# Mutating a nanobody against bacterial ApaG

The target is the bacterial protein ApaG. Its site is mostly β-strand surface, bordered by loops and a short helix.

Target sequence: MKALFSHALTTGPVTVRVSVSYLPEQSEPQRGRWFWAYHVRIENEGDQPVQLLTRRWIITDARGARHSVEGEGVVGEQPVIQPGASYDYVSGCPLATTSGAMQGSYRMVGADGVTFDVAIPHFALIAPAVET

Starting nanobody: QVQLVESVGGLVQPGDSLRLSCAASGPTSRIFLMAWFRQVPGKEREFVSHIITSDMIFYADSVEGRFTISRDSAKRTVYLQMNTLAPEDTAAYYCAAEEGSIGSIENPSSYDSWGQGTLVTVSS

The predicted pose of the binder on its target:
Amino acid sequence: MKALFSHALTTGPVTVRVSVSYLPEQSEPQRGRWFWAYHVRIENEGDQPVQLLTRRWIITDARGARHSVEGEGVVGEQPVIQPGASYDYVSGCPLATTSGAMQGSYRMVGADGVTFDVAIPHFALIAPAVET
Amino acid sequence: QVQLVESVGGLVQPGDSLRLSCAASGPTSRIFLMAWFRQVPGKEREFVSHIITSDMIFYADSVEGRFTISRDSAKRTVYLQMNTLAPEDTAAYYCAAEEGSIGSIENPSSYDSWGQGTLVTVSS
Repeated sequence: MKALFSHALTTGPVTVRVSVSYLPEQSEPQRGRWFWAYHVRIENEGDQPVQLLTRRWIITDARGARHSVEGEGVVGEQPVIQPGASYDYVSGCPLATTSGAMQGSYRMVGADGVTFDVAIPHFALIAPAVET
Repeated sequence: QVQLVESVGGLVQPGDSLRLSCAASGPTSRIFLMAWFRQVPGKEREFVSHIITSDMIFYADSVEGRFTISRDSAKRTVYLQMNTLAPEDTAAYYCAAEEGSIGSIENPSSYDSWGQGTLVTVSS
């Protein structure tokens, strides 16, 4: 599976790649709502399986307000990613401002039962300028 | 309720091209992404491709470089251009849509709506 990813960050054997796109049809600018989709690819370049246990996101808007989102898994799954394999998912982020940013981490567990954190690259959420 | 209707498939020769379309109707503004799957008799449905926007498209390894997914500007129809077809591409092709936020791209259970399927046969 091939995709163009503008953001990537490697932690140990795991690389996290992110692509982000503004969704005008899911947005309501007249009501102060802007919406982005982000596609995450998690690659395991190690020789042992890893499993994603939890996610943590830090979401910042243009006014500097920060919100944390934490939970088990991603999109209802705790995928086991085999050596040399990857896992892909898509999710969305609404903001009350035309711009902001996301960053975060995943808590993973290796075959030895030891947990470790994998960083998610920081990426901007930017809505296109509105023509008037 | 979103409804999906695939175009008629066909019987083609190895090396030929074929273009499938999938028309969506109903509350289509709720569609987050659209995808193509295929199923060989006796096997489970296999992910082929998905599209969210023209800049957010993914393909299964087995079709990358040969197949192209696209959609019209109204986002009511998605297309699958299949080039360099081979006998292993013979399958029933299904259009699928995911509403709301999310999901594992390759998992069929992540998709809310499905077409009835259309048969593509590649023969010698």

All structures and binding outcomes here are computed predictions, with no assay behind them. Numbering is sequential along each chain and follows no antibody scheme. Each variant is built on, and compared with, the best design so far, called the reference.

## Ile105→Val

With Ile105→Val in place, the target is predicted to be engaged better than by the starting design. This CDR3 isoleucine lies against target His39, Asp88, Tyr89 and Val90. Valine keeps only the Asp88 and Tyr89 contacts but adds a backbone hydrogen bond to Asp88, perhaps because a shorter side chain lets the main chains approach. Val105 carries forward.

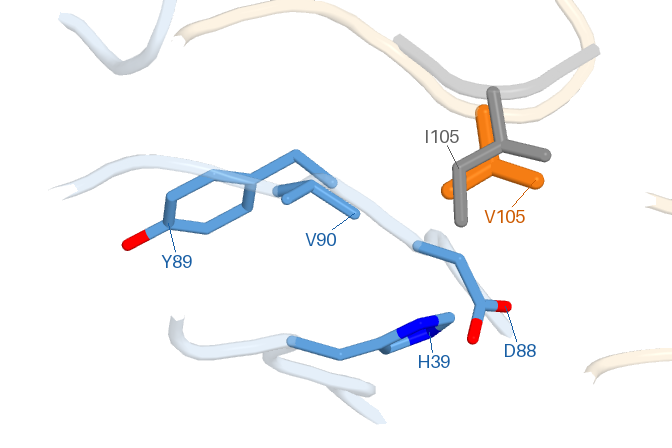
Ile105→Val near target His39, Asp88, Tyr89 and Val90, with the old side chain gray, the new one orange and target residues blue. These views use one predicted model apiece and draw its polar contacts as dashes; the text follows the consensus of the predictions, so the two can differ.

## Phe32→Leu and Phe58→Pro

On trying Phe32→Leu with Phe58→Pro, modelled binding drops. In the reference, Phe32 covers target Leu23, Ala37 and Val90, while Phe58 meets target His39. The variant cannot be placed reliably, so lost aromatic packing is only a plausible cause.

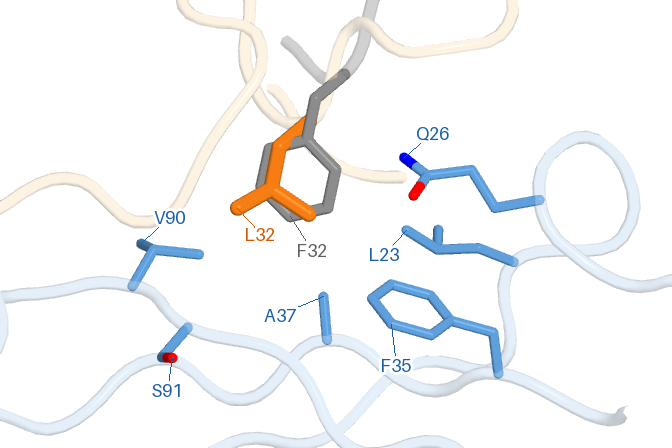
Phe32→Leu near target Leu23, Phe35, Ala37 and Val90.

## Ser104→Pro

The Ser104→Pro variant's affinity is estimated to be far below the reference's. Serine rests against target Tyr87; with proline, no dependable pose emerges. Its ring may distort the backbone beside Val105's bond to target Asp88.

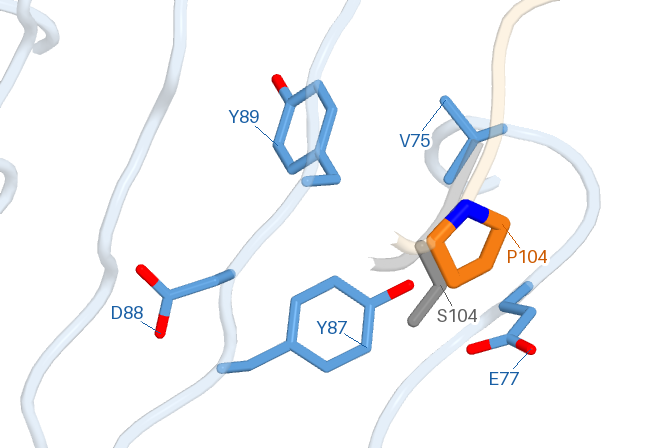
Ser104→Pro near target Glu77, Tyr87 and Asp88.

## Ile52→Tyr and Val105→Lys

Ile52→Tyr with Val105→Lys is predicted to be strongly affinity-reducing. Ile52 normally touches target Leu23 and Val90, and Val105 pairs with target Asp88. The larger replacements could crowd either spot, though their positions are uncertain.

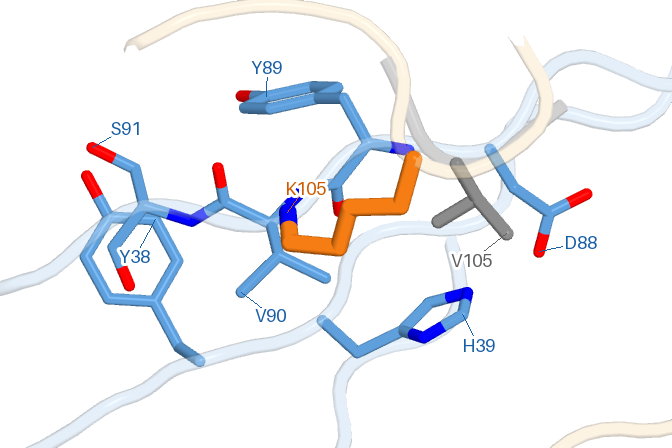
Val105→Lys, laid onto the earlier design's pose, near target His39, Asp88 and Tyr89.

## Phe32→Leu, Phe58→Tyr, Tyr59→Glu and Val105→Ala

Together, Phe32→Leu, Phe58→Tyr, Tyr59→Glu and Val105→Ala greatly weaken predicted binding. The original residues reach target Leu23, His39, Lys2 and Tyr89, respectively, among others. Thinner packing may contribute, but the variant has no trustworthy pose and no single mutation can be blamed.

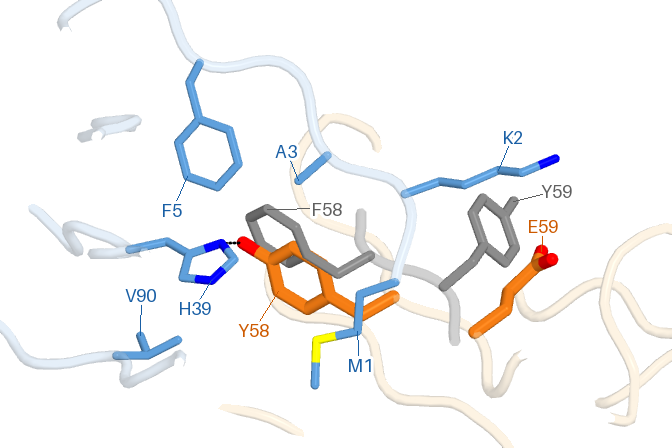
Phe58→Tyr and Tyr59→Glu near target Lys2, Phe5 and His39.

## Ile57→Pro and Phe58→Leu

With Ile57→Pro and Phe58→Leu, predicted engagement is far worse than the reference's. Ile57 only grazes target Ala3, while Phe58 leans on target His39. The new arrangement is unresolved; proline might bend the CDR2 strand just as its neighbor loses a ring.

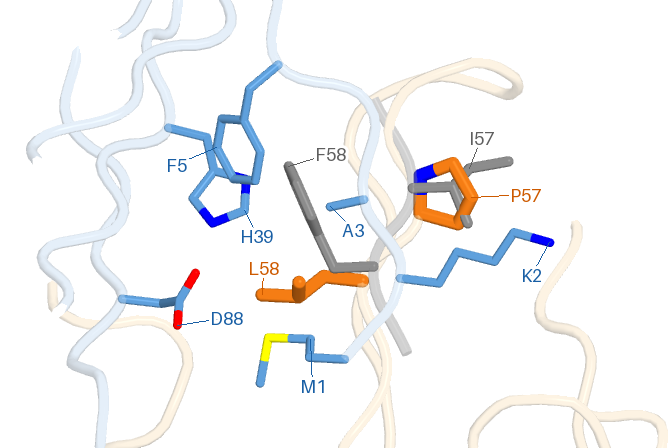
Ile57→Pro and Phe58→Leu near target Ala3, His39 and Asp88.

## Ile102→Glu

On trying Ile102→Glu, modelled binding rises sharply. Glutamate preserves isoleucine's packing against target Val75 and Ser91 and adds a hydrogen bond to Ser91. This spot seems to suit a side chain with carbons for packing and a polar tip. Glu102 joins the reference.

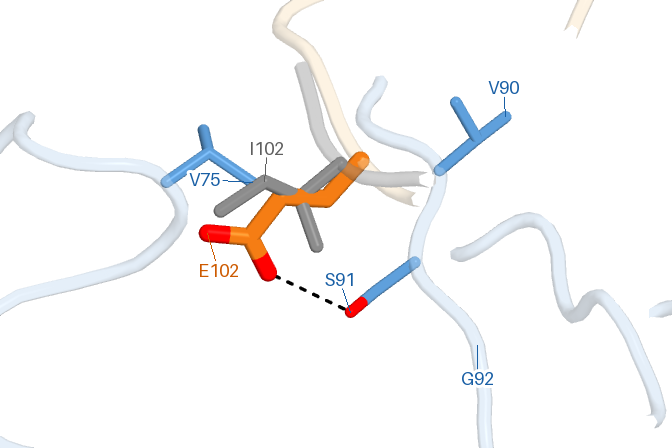
Ile102→Glu near target Val75 and Ser91.

## Ile52→Leu and Gly103→Val

Affinity with Ile52→Leu and Gly103→Val is estimated to exceed the reference's. Leu52 keeps target Leu23 but leaves target Val90. Val103 now covers that valine while retaining glycine's backbone bond to it, so the mutations may complement each other. Binder Ile31 and Thr53 also gain hydrogen bonds to target Gln26. Both mutations stay.

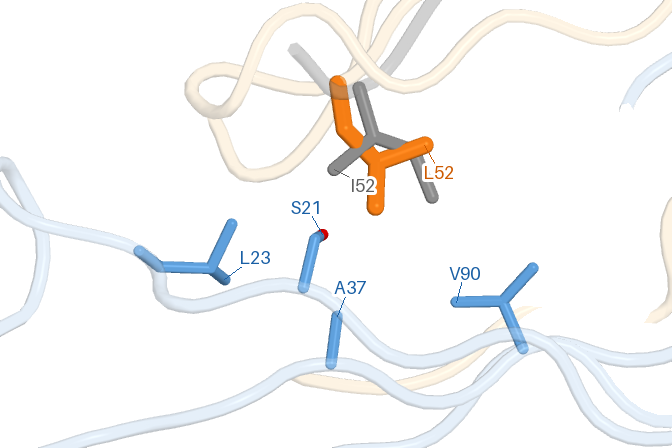
Ile52→Leu near target Leu23, Ala37 and Val90.

## Tyr59→Val and Ser104→His

Tyr59→Val with Ser104→His is predicted to be roughly affinity-neutral. Position 59 loses only faint contact with target Met1 and Lys2. Serine hydrogen-bonds to target Glu77 and Tyr87; histidine keeps the Glu77 bond and packs against both, possibly an even trade. The reference is unchanged.

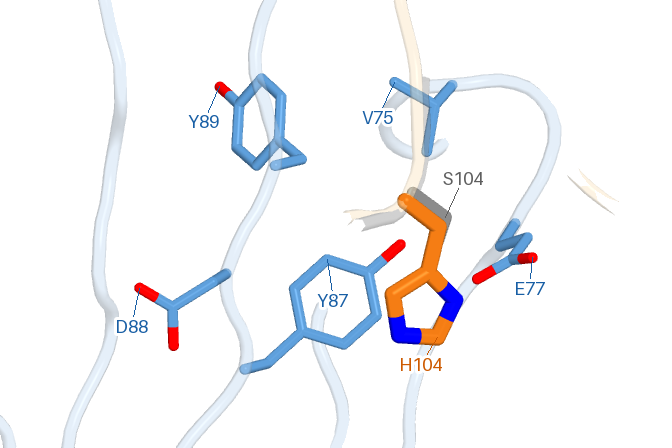
Ser104→His near target Glu77 and Tyr87.

## Leu52→Phe, Phe58→His, Glu102→Tyr and Val103→Leu

Combining Leu52→Phe, Phe58→His, Glu102→Tyr and Val103→Leu severely weakens computed binding. The replaced residues contact target Leu23, His39, Ser91 and Val90, respectively, spanning much of the site. Added bulk may spoil the fit, but there is no reliable structure to confirm it.

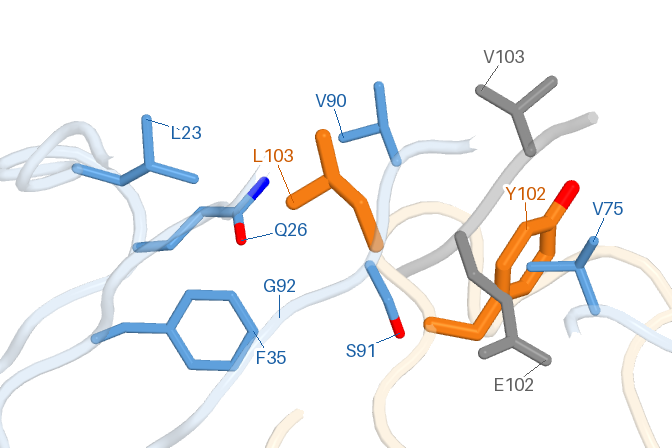
Glu102→Tyr and Val103→Leu near target Val75, Val90 and Ser91.

## Phe32→Asn, His50→Phe, Ser54→Phe and Val105→Met

With Phe32→Asn, His50→Phe, Ser54→Phe and Val105→Met, the target is predicted to be engaged less well. Asn32 leaves the hydrophobic patch for target Gln26, and Phe54 loses serine's bond to target Ser21. Phe50 packs against target Val90 and Met105 reaches target His39, apparently without making up the deficit.

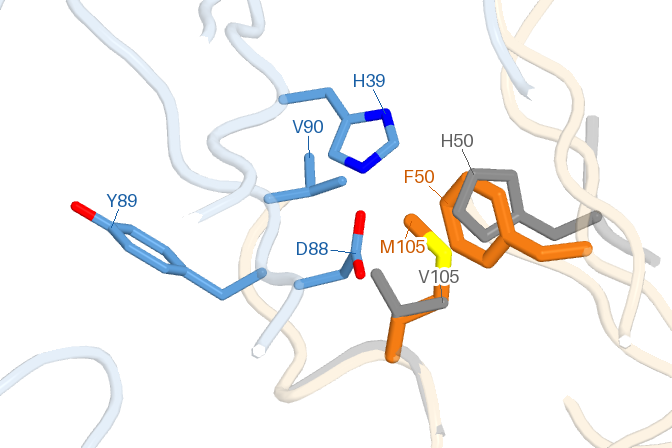
Val105→Met and His50→Phe near target His39, Asp88 and Val90.

## Leu52→Gly

On trying Leu52→Gly, modelled binding falls. Glycine has no side chain to cover target Leu23, and binder Thr53 and Ser54 lose their hydrogen bonds to target Gln26 and Ser21. Leucine probably helps position CDR2 as well as supplying hydrophobic contact.

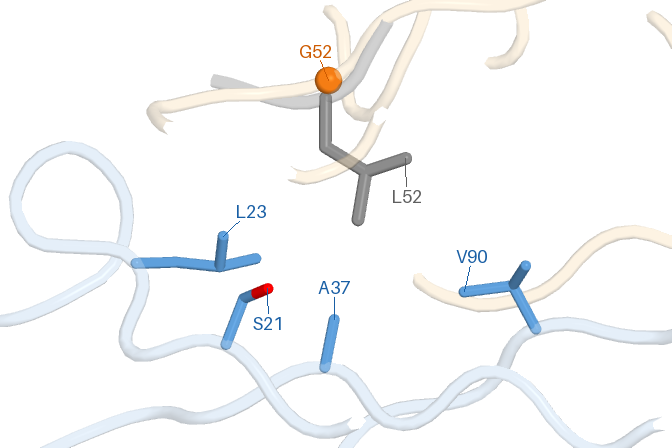
Leu52→Gly near target Ser21 and Leu23.

## Ser54→Arg and Tyr59→Lys

Estimated affinity with Ser54→Arg and Tyr59→Lys is lower than the reference's. Arginine gives up the bond to target Ser21 and finds no stable partner, while position 59 remains peripheral. Binder Thr53 switches from target Glu25 and Gln26 to Ser21, suggesting a looser hold on the helix.

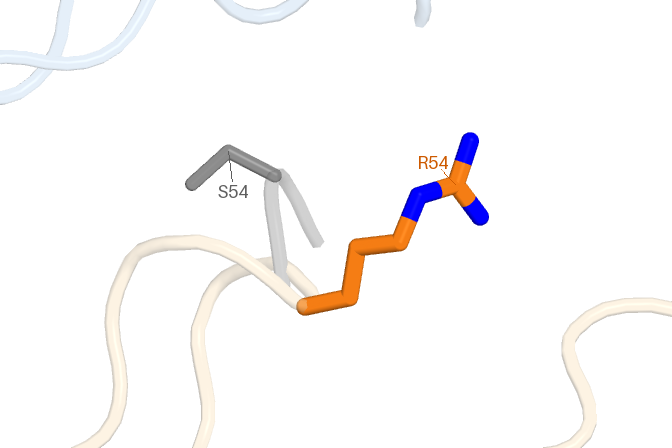
Ser54→Arg, with the old binder laid onto the new pose and no target residue close enough to draw.

## Phe32→Leu, His50→Lys, Ser54→Arg and Phe58→Val

The combination of Phe32→Leu, His50→Lys, Ser54→Arg and Phe58→Val is predicted to be affinity-reducing. Leu32 merely brushes the patch phenylalanine covers, Val58 loses target Arg41 and Asp88, and Arg54 loses target Ser21. These losses seem to outweigh Lys50's new hydrogen bond to target His39.

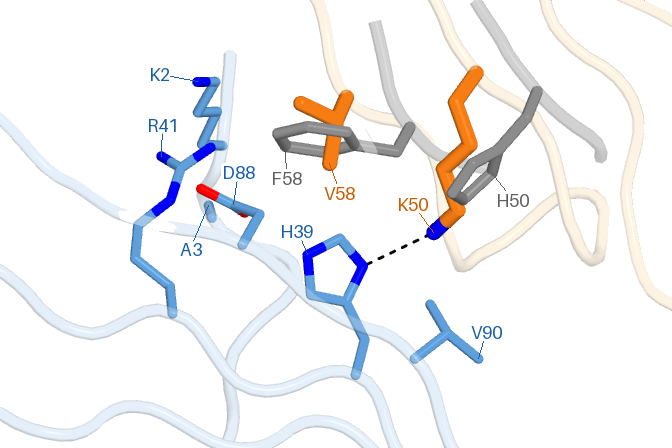
Phe58→Val and His50→Lys near target His39, Arg41 and Asp88.

## Ser54→Asn, Met56→Ser, Glu98→Val and Ser101→Thr

Together, Ser54→Asn, Met56→Ser, Glu98→Val and Ser101→Thr improve predicted binding. Ser56 trades methionine's packing for the hydrogen bond to target Ser21 previously made by Ser54, while Asn54 settles against target Leu23. Thr101 retains the backbone bond to target Gly92 and adds contact with target Phe35, plausibly through its extra methyl. Position 98 has no lasting target contact before or after. None can be credited alone, and all four carry forward.

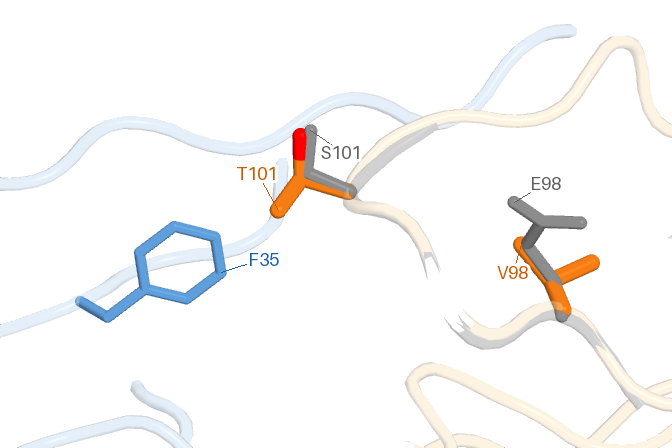
Ser101→Thr and Glu98→Val, shown with target Phe35.

## Ser29→Ala and Val103→His

With Ser29→Ala and Val103→His, predicted engagement is worse than the reference's. Alanine loses a glancing contact with target Gln26, while histidine keeps both the packing and the backbone bond at target Val90. The contacts do not clearly explain the decline.

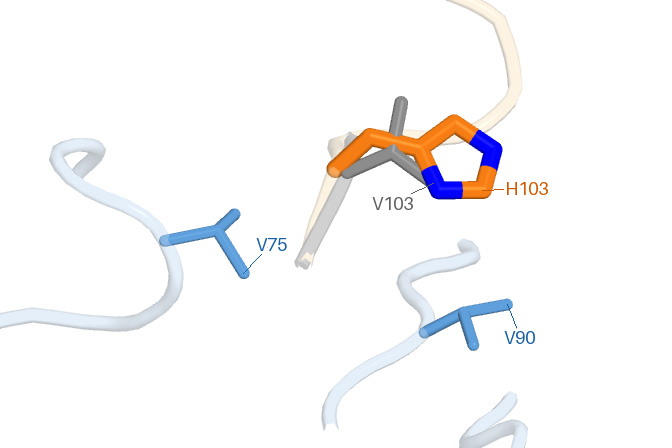
Val103→His near target Val75 and Val90.

## Thr53→Tyr and Asn107→Glu

On trying Thr53→Tyr with Asn107→Glu, modelled binding drops. Tyrosine lies against target Pro24 and Glu25 but lacks threonine's bond to target Gln26. Binder positions 107 and 104 both lose hydrogen bonds to target Glu77, possibly because the new carboxylate repels it.

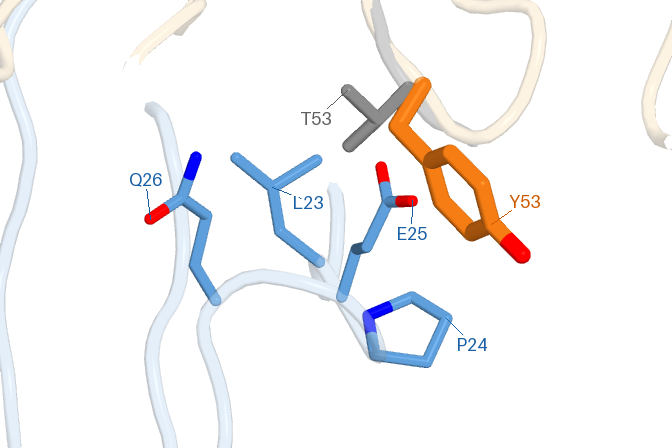
Thr53→Tyr near target Pro24, Glu25 and Gln26.

## Glu102→Tyr

The Glu102→Tyr variant's affinity is estimated to be close to the reference's. Tyrosine packs against target Val75 and Ser91 without glutamate's hydrogen bond. Neither that bond nor the negative charge therefore looks essential in this background. Glu102 stays.

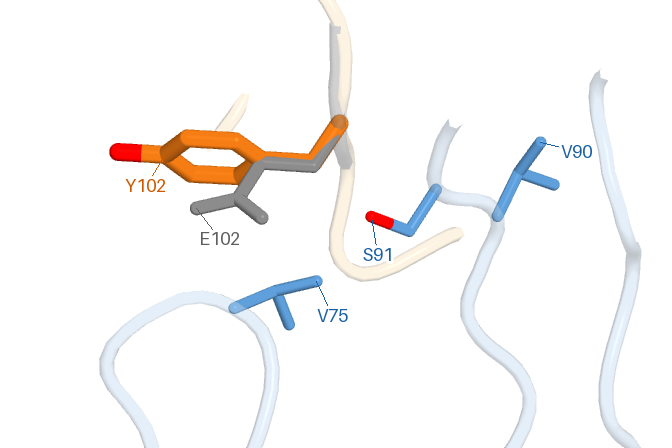
Glu102→Tyr near target Val75, Val90 and Ser91.

## The resulting design

The best design carries Ile52→Leu, Ser54→Asn, Met56→Ser, Glu98→Val, Ser101→Thr, Ile102→Glu, Gly103→Val and Ile105→Val. It is predicted to bind far better than the starting nanobody, through a confidently modelled interface.

Final sequence: QVQLVESVGGLVQPGDSLRLSCAASGPTSRIFLMAWFRQVPGKEREFVSHILTNDSIFYADSVEGRFTISRDSAKRTVYLQMNTLAPEDTAAYYCAAVEGTEVSVENPSSYDSWGQGTLVTVSS

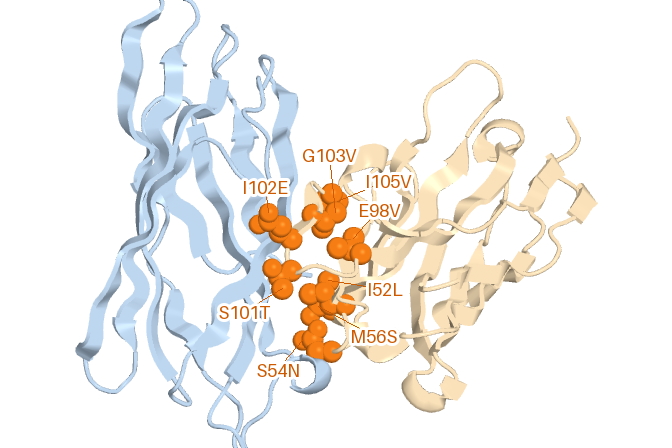
The final complex, with the target pale blue, the binder pale orange and the mutated side chains as orange spheres.

## What ApaG wants from a binder

The predictions favor a CDR3 that pairs with the target's strand, with binder positions 101, 103 and 105 making backbone bonds to target Gly92, Val90 and Asp88. Compact, β-branched threonine or valine suits these positions. Position 102 accepts glutamate or tyrosine, both long with polar ends, while neutral polar residues at 104 and 107 hydrogen-bond to target Glu77.

Elsewhere, they favor binder Phe32 and Leu52 on the hydrophobic patch around target Leu23, and binder Phe58 against target His39. Small polar residues at 53, 54 and 56 meet target Gln26, Leu23 and Ser21. Binder Arg71 and Arg76 form salt bridges with target Glu25, though no variant tests them.

The clearest things to avoid are proline at 104 and glycine at 52, each unfavorable alone. Replacing Phe32 or Phe58, adding bulky residues at 53, 54, 103 or 105, and placing an acid at 107 also accompany weaker predicted binding, but only within combinations, so those cautions are less certain.